Client: The target is an ArnR1-like winged helix-turn-helix domain-containing protein from an unclassified Bathyarchaeota archaeon. The nanobody covers a face built from two helical stretches, nearby strand residues and the loops between them. What makes a design better against that surface? Here are the two chains.
Target: MERRTRYDIYADILEVIMKRGVMGVTRISYGANLPVDRAKEALEFLSERGMVKEADYGGNRGYVITAKGGEYVTAHRTVKRFIDE
Starting nanobody: QVQLQESGGGLVQAGGSLRLSCAASERDFDLLSMGWFRQAPGREREFLAQINGDGSQTYYAESVKDRTTISRDNAKNTVYLEMNNLNADDTGIYFCAAAWNYYLRGDEDYAYWGQGTQVTVSS

Backbone model:
């Protein structure tokens, strides 16, 4: 099965944000290879779970990852290593 | 869980160059943003430079921007700091630090710290 699960999508979004530090929905949509509607839905969920938050740094408004979001990415990578072996 | 160890400190002549290394014990090192800080005697710890997980973005404190380079080698789990044209004001303890969030640059925003390496600049 080549399609991403929702949990894979969350990890992809979080990694894109980690790389850039602050990102708006349109850039996240592009970076995570998602339609904008799907990216908005995922970001709403991640925000509700405290894995991202909105921030404004020097006029760059968007989402930043939290410590909990970082923990999700590392946990997801750990699980994937077991599954892909 | 992330452990950091700096190396490369010591005595350096004024006008010379500094090259520090920081080795990380983290399987997902490519996700960590890495920073360098220093603390001169009697002063507060100051931010020098940071680099994001894949090395595509760097940021430098204005006071050292023109003579400082941060880089990383993710195959070796190592981040580097190079600083040229050293003077006595560069004497201090240099710290490697790590965070999951690239954009935040305060020392309270970095969760993981090395023990530091002493750099002493002589004339």
């Amino acid at each position: 099965m080549e399609r991403r699960t929702r949990y894979d999508i969350y990890a992809d979004i979080l990694e894109v944000i980690m790389k850039r530090g602050v990102m708006g929905v349109t850039r996240i949509s592009y970076g995570a290879n998602l339609p904008v509607d799907r990216a908005k839905e995922a970001l709403e969920f991640l925000s509700e779970r405290g894995m991202v938050k909105e921030a404004d740094y020097g006029g760059n408004r968007g989402y930043v990852i939290t410590a909990k979001g970082g923990e999700y990415v590392t946990a997801h990578r750990t699980v994937k290593r077991f599954i892909d072996e | 869980q992330v452990q950091l160890q700096e190396s490369g400190g010591g005595l350096v002549q004024a006008g010379g160059s500094l090259r520090l290394s920081c080795a990380a014990s983290e399987r997902d090192f490519d996700l960590l943003s890495m920073g360098w800080f220093r603390q001169a005697p009697g002063r507060e710890r100051e931010f020098l430079a940071q680099i994001n997980g894949d090395g595509s973005q760097t940021y430098y404190a204005e006071s050292v921007k023109d003579r400082t380079t941060i880089s990383r080698d993710n195959a070796k789990n190592t981040v580097y700091l190079e600083m040229n044209n050293l003077n006595a004001d560069d004497t201090g303890i240099y710290f490697c630090a790590a965070a999951w969030n690239y954009y935040l640059r305060g020392d309270e925003d970095y969760a993981y710290w090395g023990q530091g390496t002493q750099v002493t600049v002589s004339s």

Consultant: Structures and binding effects here are all computed inferences; none has been observed in an experiment. Numbers run sequentially along each chain. On the target, the helical part is I17 to R20 and A67 to R81, the strand part is A55, Y57, V64 and I65, and G21, V22 and T66 lie in loops. The binder's CDR1 faces the second helix: D28 forms salt bridges with R77 and R81, D30 pairs with R77, and L31 packs on E15, M18, V73 and R77. CDR2 reaches K19. In CDR3, W100 packs on M18, G70 and T74, N101 bonds to I65, and Y103 and L104 meet Y57. This is the first baseline.

Client: Take Q57->R in CDR2 with Y103->I and E108->P in CDR3. Does this mutant damage binding?

Consultant: It doesn't; predicted binding is stable, and the baseline stays. Q57 gives up its side-chain H-bond to the backbone of the target's K19, and R57 sits near R20, a like charge. I103 still packs on Y57 but loses G21, V22 and Y103's H-bonds to Y57 and N60. N101 also loses its bond to I65. Position 108 has no steady contact in either form. The contacts don't explain why these losses cost nothing overall.

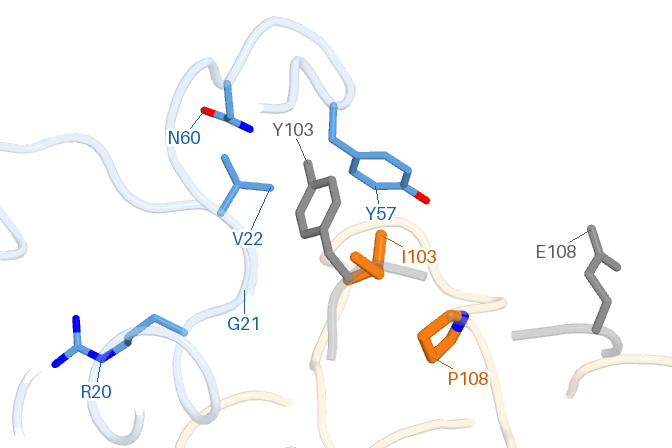
Y103->I and E108->P, with the old side chains gray, the new ones orange, and target residues R20, G21, V22, Y57 and N60 blue. Here and below, any dashes link polar atoms that lie close in one sampled model; a bond that most other predictions lack is treated as absent in the text.

Client: Now three CDR1 swaps: R27->S + D28->Y + L31->W. Is binding diminished?

Consultant: Yes, strongly diminished by prediction, so the baseline stays. The model finds no binding pose it can trust, which leaves no new contacts to read. At stake are R27's packing on R81, D28's salt bridges and L31's greasy contacts. Losing D28's negative charge opposite two arginines probably hurts, but the three swaps can't be separated.

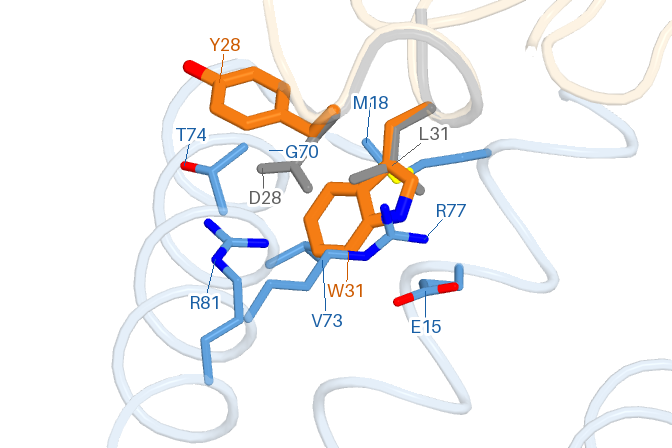
L31->W and D28->Y laid onto the earlier design's pose, near target residues E15, M18, G70, V73, T74, R77 and R81.

Client: The same positions, filled differently: R27->W + D28->S + L31->D. Tighter, looser, or same?

Consultant: Much looser, as predicted; the baseline is unchanged. Again the computed pose is unreliable. S28 has no charge to offer R77 and R81, while D31 puts a charge where L31 packs on M18 and V73. That mismatch is a plausible cause, though the share of each swap is unknown.

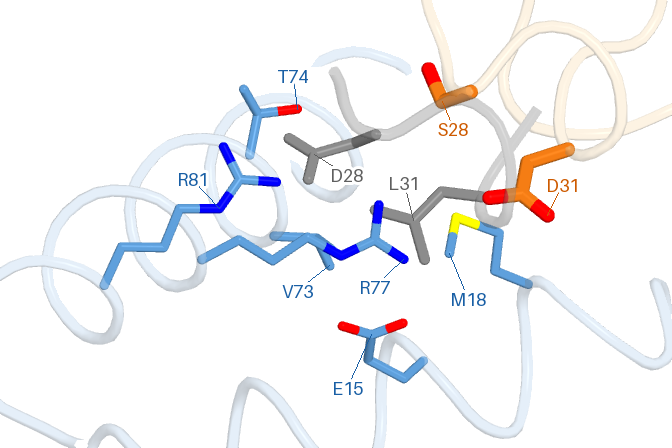
L31->D and D28->S, with target residues E15, M18, V73, T74, R77 and R81.

Client: One swap in CDR1 and one in CDR3: L31->N + Y103->N. The binding consequence?

Consultant: Decline, and a large one in the prediction. The baseline stays. No dependable pose emerges. Both swaps put a small polar side chain where a larger one packs: L31 against the helices, Y103 against G21, V22 and Y57. Lost packing is the likely theme, with no way to say which position matters more.

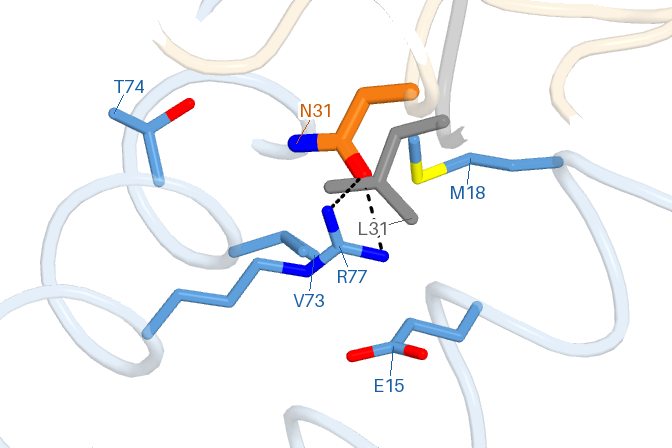
L31->N beside target residues E15, M18, V73, T74 and R77.

Client: D30->N in CDR1, with N101->S and Y103->S in CDR3. Does this damage binding?

Consultant: It does; predicted binding suffers badly, and the baseline holds. The complex can't be placed with confidence. N30 is neutral, so it can't keep D30's salt bridge with R77. S101 and S103 are smaller than the residues that pack on I65 and on Y57. Any of these could contribute.

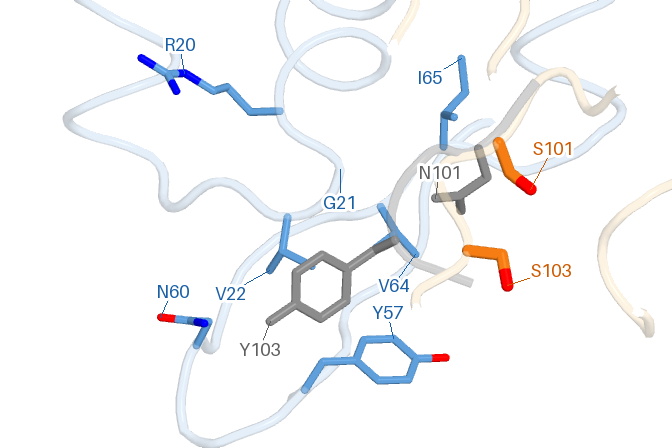
Y103->S and N101->S laid onto the earlier design's pose, with target residues R20, G21, V22, Y57, N60, V64 and I65.

Client: D30->P + L31->H in CDR1, plus Y102->L in CDR3. Is binding diminished in this mutant?

Consultant: Yes, by a wide margin in the prediction; the baseline is kept. Its pose is too uncertain to interpret. P30 can't make D30's salt bridge, and H31 is more polar than the leucine it replaces. Y102 only grazes M18, R20 and G21 in the baseline, so the CDR1 changes look the likelier cause, without proof.

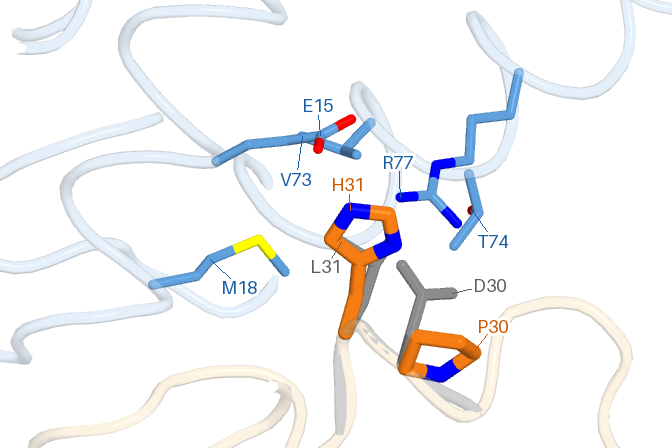
L31->H and D30->P laid onto the earlier design's pose, near target residues E15, M18, V73, T74 and R77.

Client: One swap per loop: L31->F + N52->Y + Y103->R. Tighter, looser, or same?

Consultant: Much looser, according to the model, and the baseline stays. No trustworthy pose results. F31 is still hydrophobic but bulkier than L31. Y52 replaces an asparagine whose side chain H-bonds to K19's backbone, and R103 brings positive charge towards a region that already holds R20. That charge may hurt, but nothing here isolates it.

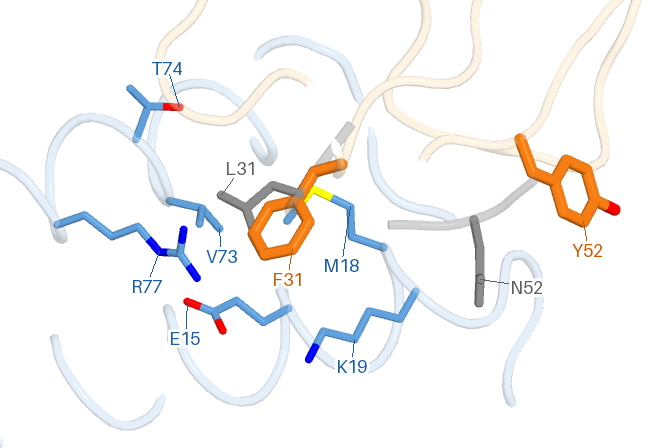
L31->F and N52->Y, with target residues E15, M18, K19, V73, T74 and R77.

Client: Three swaps touching acids: D28->Q + D54->Y + Y103->E. A verdict on the consequence?

Consultant: Decline, again predicted to be large; the baseline is unchanged. The modelled pose is not reliable. Q28 and Y54 remove two negative charges, one paired with R77 and R81, the other with K19. Losing those salt bridges is a reasonable explanation, although Y103->E also changes the site.

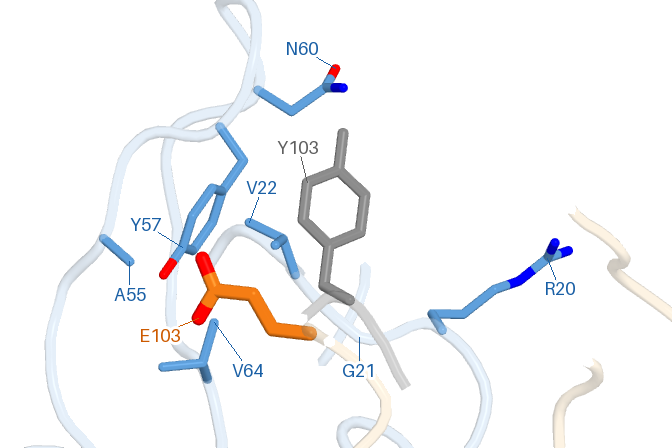
Y103->E laid onto the earlier design's pose, with target residues R20, G21, V22, A55, Y57, N60 and V64.

Client: N52->V in CDR2, with N101->I and Y103->H in CDR3. Does it damage binding?

Consultant: It doesn't; binding is predicted to be stable, and the baseline stays. The binder shifts its pose. V52 trades its H-bond for packing on K19 and R20, I101 moves its packing from I65 to A67, and H103 merely brushes Y57, V64 and I65. D30 now pairs with K19 and D54 with R20, which may offset what is lost.

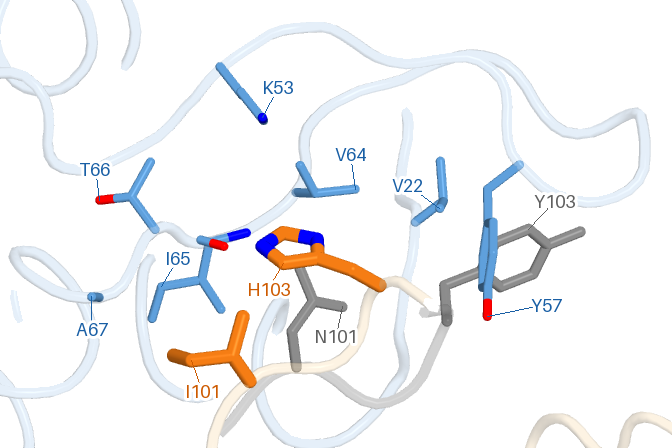
Y103->H and N101->I, with target residues V22, K53, Y57, V64, I65, T66 and A67.

Client: Two CDR3 swaps at positions without steady contacts: D107->E + A111->H. Is binding diminished?

Consultant: No; it is predicted to be enhanced, so both swaps enter the baseline. The pose shifts, and H111 now packs on I65, T66 and A67, while E107 still has no steady contact. W100 gains an H-bond to A67's backbone, and L104 packs on V64. Against that, D30 loses its salt bridge with R77. The larger side chain at 111 probably helps by filling space that alanine leaves open.

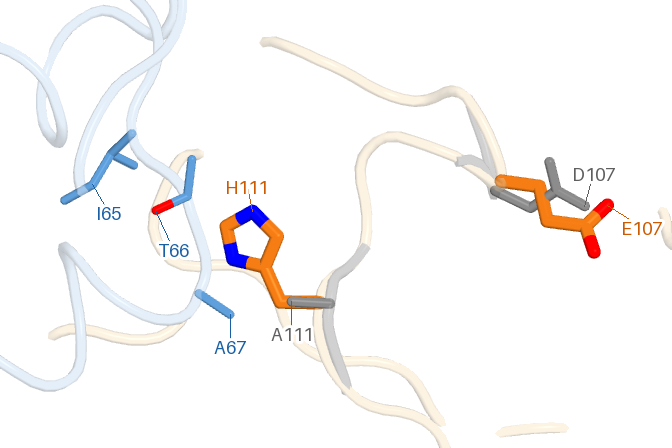
A111->H and D107->E, with the old binder laid onto the new pose and target residues I65, T66 and A67.

Client: On that new baseline, L31->K + W100->M. Tighter, looser, or same?

Consultant: Much looser in the prediction; the baseline stays. No pose can be relied on. L31 packs on M18 and R77, and K31 would place a positive charge near that arginine. W100 packs on M18, A67, G70 and T74, and methionine lacks its broad aromatic surface. Either change could be responsible.

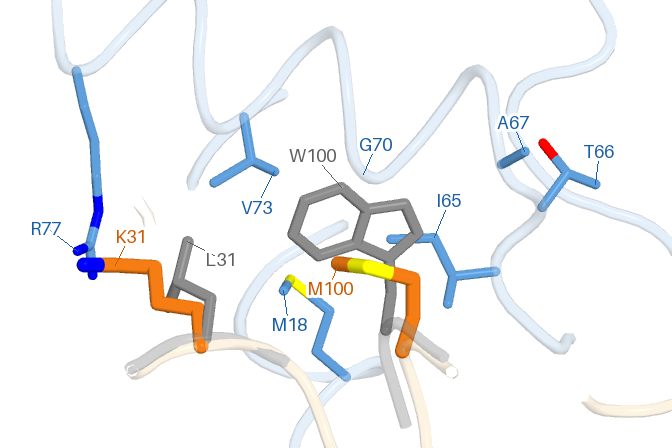
W100->M and L31->K laid onto the earlier design's pose, with target residues M18, I65, T66, A67, G70, V73 and R77.

Client: D28->K + L31->R in CDR1, and Y102->N in CDR3. The consequence?

Consultant: Decline, predicted to be severe. The baseline is kept. The pose is not dependable. K28 reverses the charge that pairs with R77 and R81, and R31 adds another positive group nearby. Repulsion is the likely reason. Y102 only skims M18, so its part is unclear.

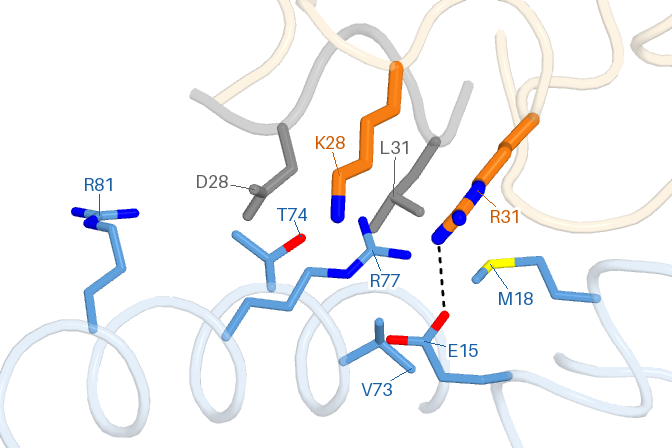
L31->R and D28->K, facing target residues E15, M18, V73, T74, R77 and R81.

Client: Two milder CDR1 swaps: R27->L + L31->I. Does this mutant damage binding?

Consultant: It does; predicted binding suffers, though less drastically, and the baseline stays. I31 keeps L31's packing on M18 and R77. L27 hardly meets R81, where R27 packs despite the like charge. D28 and D30 even gain contacts with R77, so the contacts don't fully explain the decline.

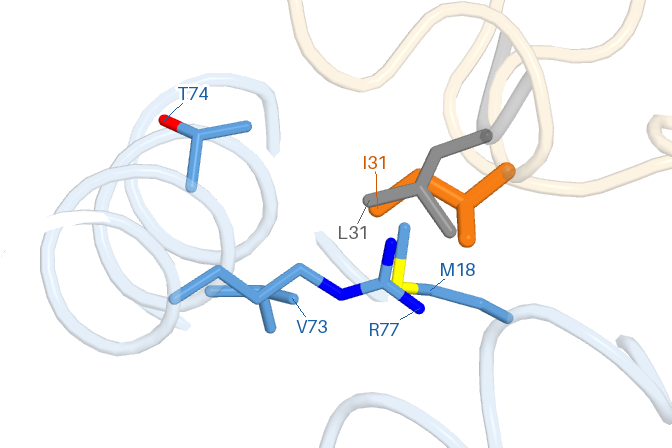
L31->I, with target residues M18, V73, T74 and R77.

Client: Q57->E in CDR2, with Y102->W and D109->F in CDR3. Is binding diminished?

Consultant: No, it is enhanced in the prediction, and all three swaps join the baseline. W102 packs on K19 and shares a backbone-to-backbone H-bond with M18, where Y102 had only a glancing contact. F109 packs on Y57, which D109 did not touch. E57 has no steady contact. D30 regains its salt bridge with R77. Added aromatic surface is the probable gain, though the swaps aren't separated.

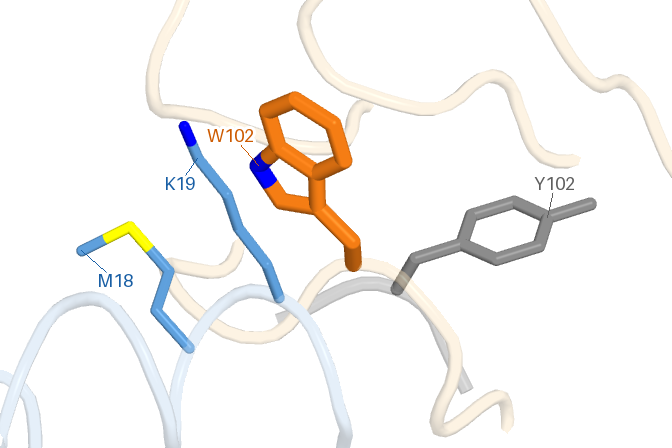
Y102->W beside target residues M18 and K19.

Client: Three CDR3 swaps to small residues: A99->S + Y103->N + G106->A. Tighter, looser, or same?

Consultant: Tighter, by prediction, and all three are carried forward. Y103 packs on K19 in this baseline; N103 just touches R20 and Y57. Positions 99 and 106 change little in contact. Elsewhere, N101 regains its packing on I65 and the H-bond to its backbone, and W102 adds a backbone bond with G21, while W100 loses its bond to A67. A smaller side chain at 103 may let its neighbours settle, but that is tentative.

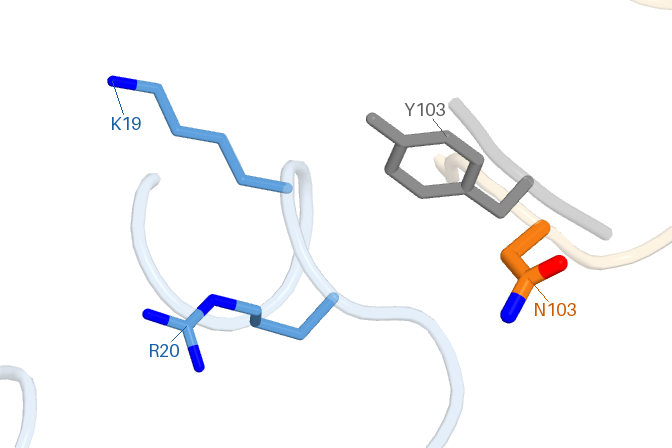
Y103->N, with target residues K19 and R20.

Client: D28->E + D30->Q in CDR1, plus N101->Y in CDR3. A verdict on the consequence?

Consultant: Decline, and the model makes it large; the baseline stays. Y101 packs more widely, on I17, M18, G21 and I65. But E28 keeps only the salt bridge with R81, and neutral Q30 merely grazes R77, so both salt bridges to R77 are gone. That loss of charge pairing plausibly outweighs the extra packing. W102 and R105 also lose backbone bonds, to G21 and Y57.

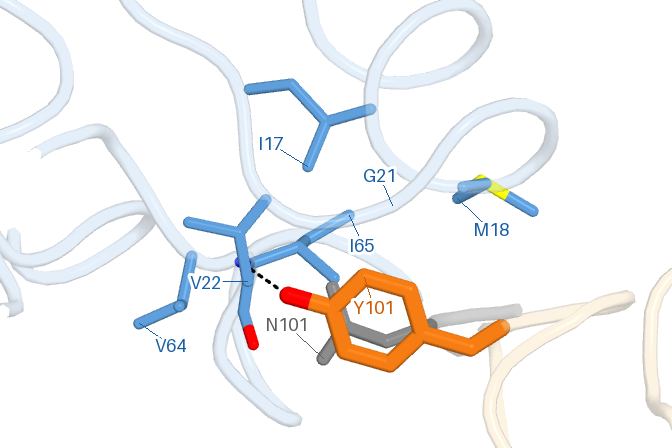
N101->Y, with target residues I17, M18, G21, V22, V64 and I65.

Client: D30->E in CDR1, with F109->Y and Y112->N in CDR3. Does it damage binding?

Consultant: It does; predicted binding suffers, and the baseline stays. E30 keeps the salt bridge with R77, as its matching charge allows. Y109 still packs on Y57 but no longer on A55, and N112 loses a faint contact with A67 and E71. W100 leaves A67, and W102 loses its bond to G21. The more polar ring at 109 may fit less well, but the cause is shared.

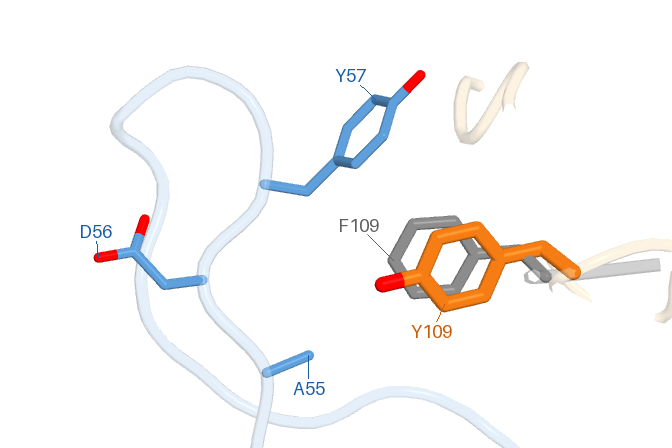
F109->Y, with target residues A55, D56 and Y57.

Client: The same three positions: D30->G + F109->R + Y112->E. Is binding diminished?

Consultant: Yes, heavily diminished in the prediction, and the baseline is unchanged. G30 has no side chain to pair with R77. R109 loses the packing on A55 and Y57 and sits near K53, another positive charge. E112 makes no steady contact. Lost charge pairing and new repulsion are both likely contributors.

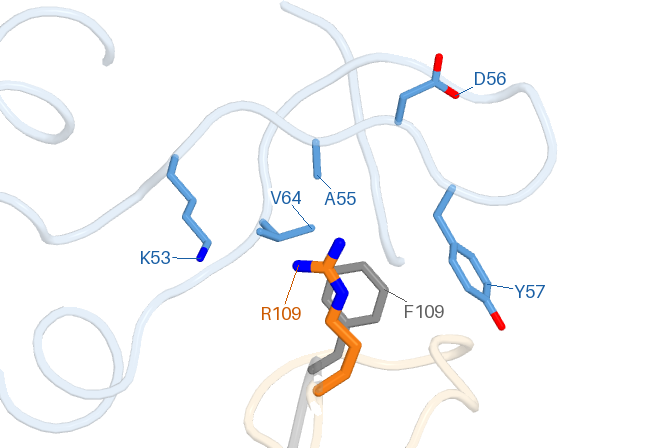
F109->R, with target residues K53, A55, D56, Y57 and V64.

Client: All in CDR3: N103->S + F109->I + Y112->L. Tighter, looser, or same?

Consultant: Much looser, the model says, and the baseline stays. I109 only brushes Y57, S103 only G21, and L112 nothing steadily. L31 gains packing on E15 and V73, yet W100 loses A67 and W102 its bond to G21. Isoleucine has no aromatic ring to lay against Y57, a probable part of the loss.

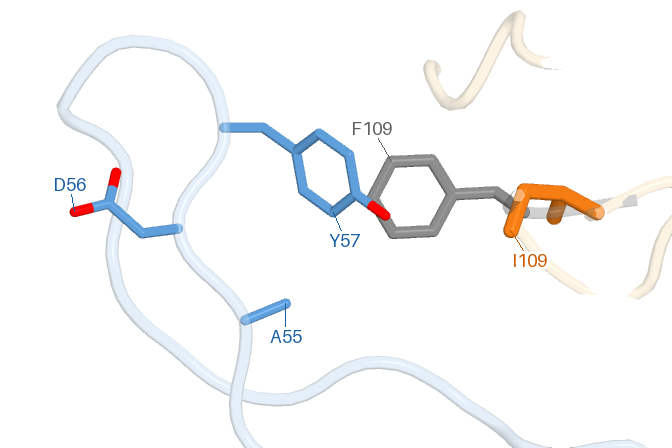
F109->I, with target residues A55, D56 and Y57.

Client: Which design stands as the overall best?

Consultant: The baseline carrying Q57->E, A99->S, Y102->W, Y103->N, G106->A, D107->E, D109->F and A111->H. It is predicted to bind far better than the start, with a confident modelled interface; whether it truly binds is unknown.
Best design: QVQLQESGGGLVQAGGSLRLSCAASERDFDLLSMGWFRQAPGREREFLAQINGDGSETYYAESVKDRTTISRDNAKNTVYLEMNNLNADDTGIYFCAASWNWNLRAEEFYHYWGQGTQVTVSS

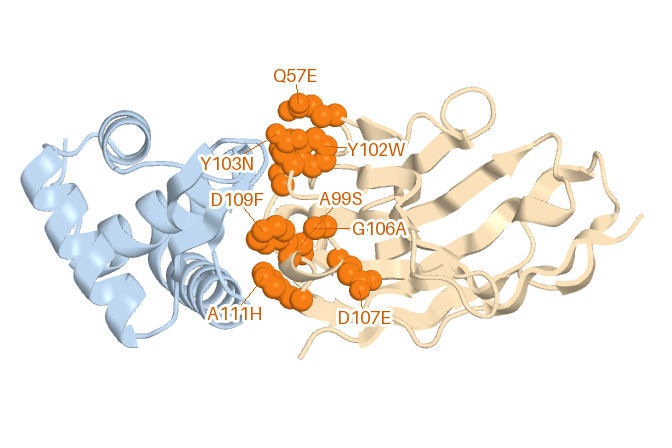
The whole complex, with the target pale blue, the binder pale orange, and the side chains that differ from the start shown as orange spheres.

Client: So what does this target want from a binder?

Consultant: The predictions favor acids at 28 and 30, facing the target's R77 and R81. Every neutral or positive replacement there came with a large loss. Glutamate did no better overall, although at 30 it kept the salt bridge. Position 31 favors leucine against M18 and R77: polar, charged and aromatic swaps all fell in mutants that did much worse, and even isoleucine came with a decline.

In CDR3, keep W100's broad packing on M18, A67, G70 and T74. N101 suits I65, though isoleucine was tolerated in a shifted pose. Tryptophan at 102 works over M18 and K19, phenylalanine at 109 over A55 and Y57, and histidine at 111 over T66 and A67. Position 103 is more permissive: isoleucine and histidine held even, and asparagine was part of both a large loss and a gain, so its neighbours seem to matter.

Avoid positive charge near R77, R81 or K53, and avoid trading the aromatic at 109 for an aliphatic or charged side chain. Position 57 needs no contact at all. Since nearly every swap came in company, these are leanings to test one at a time, not settled rules.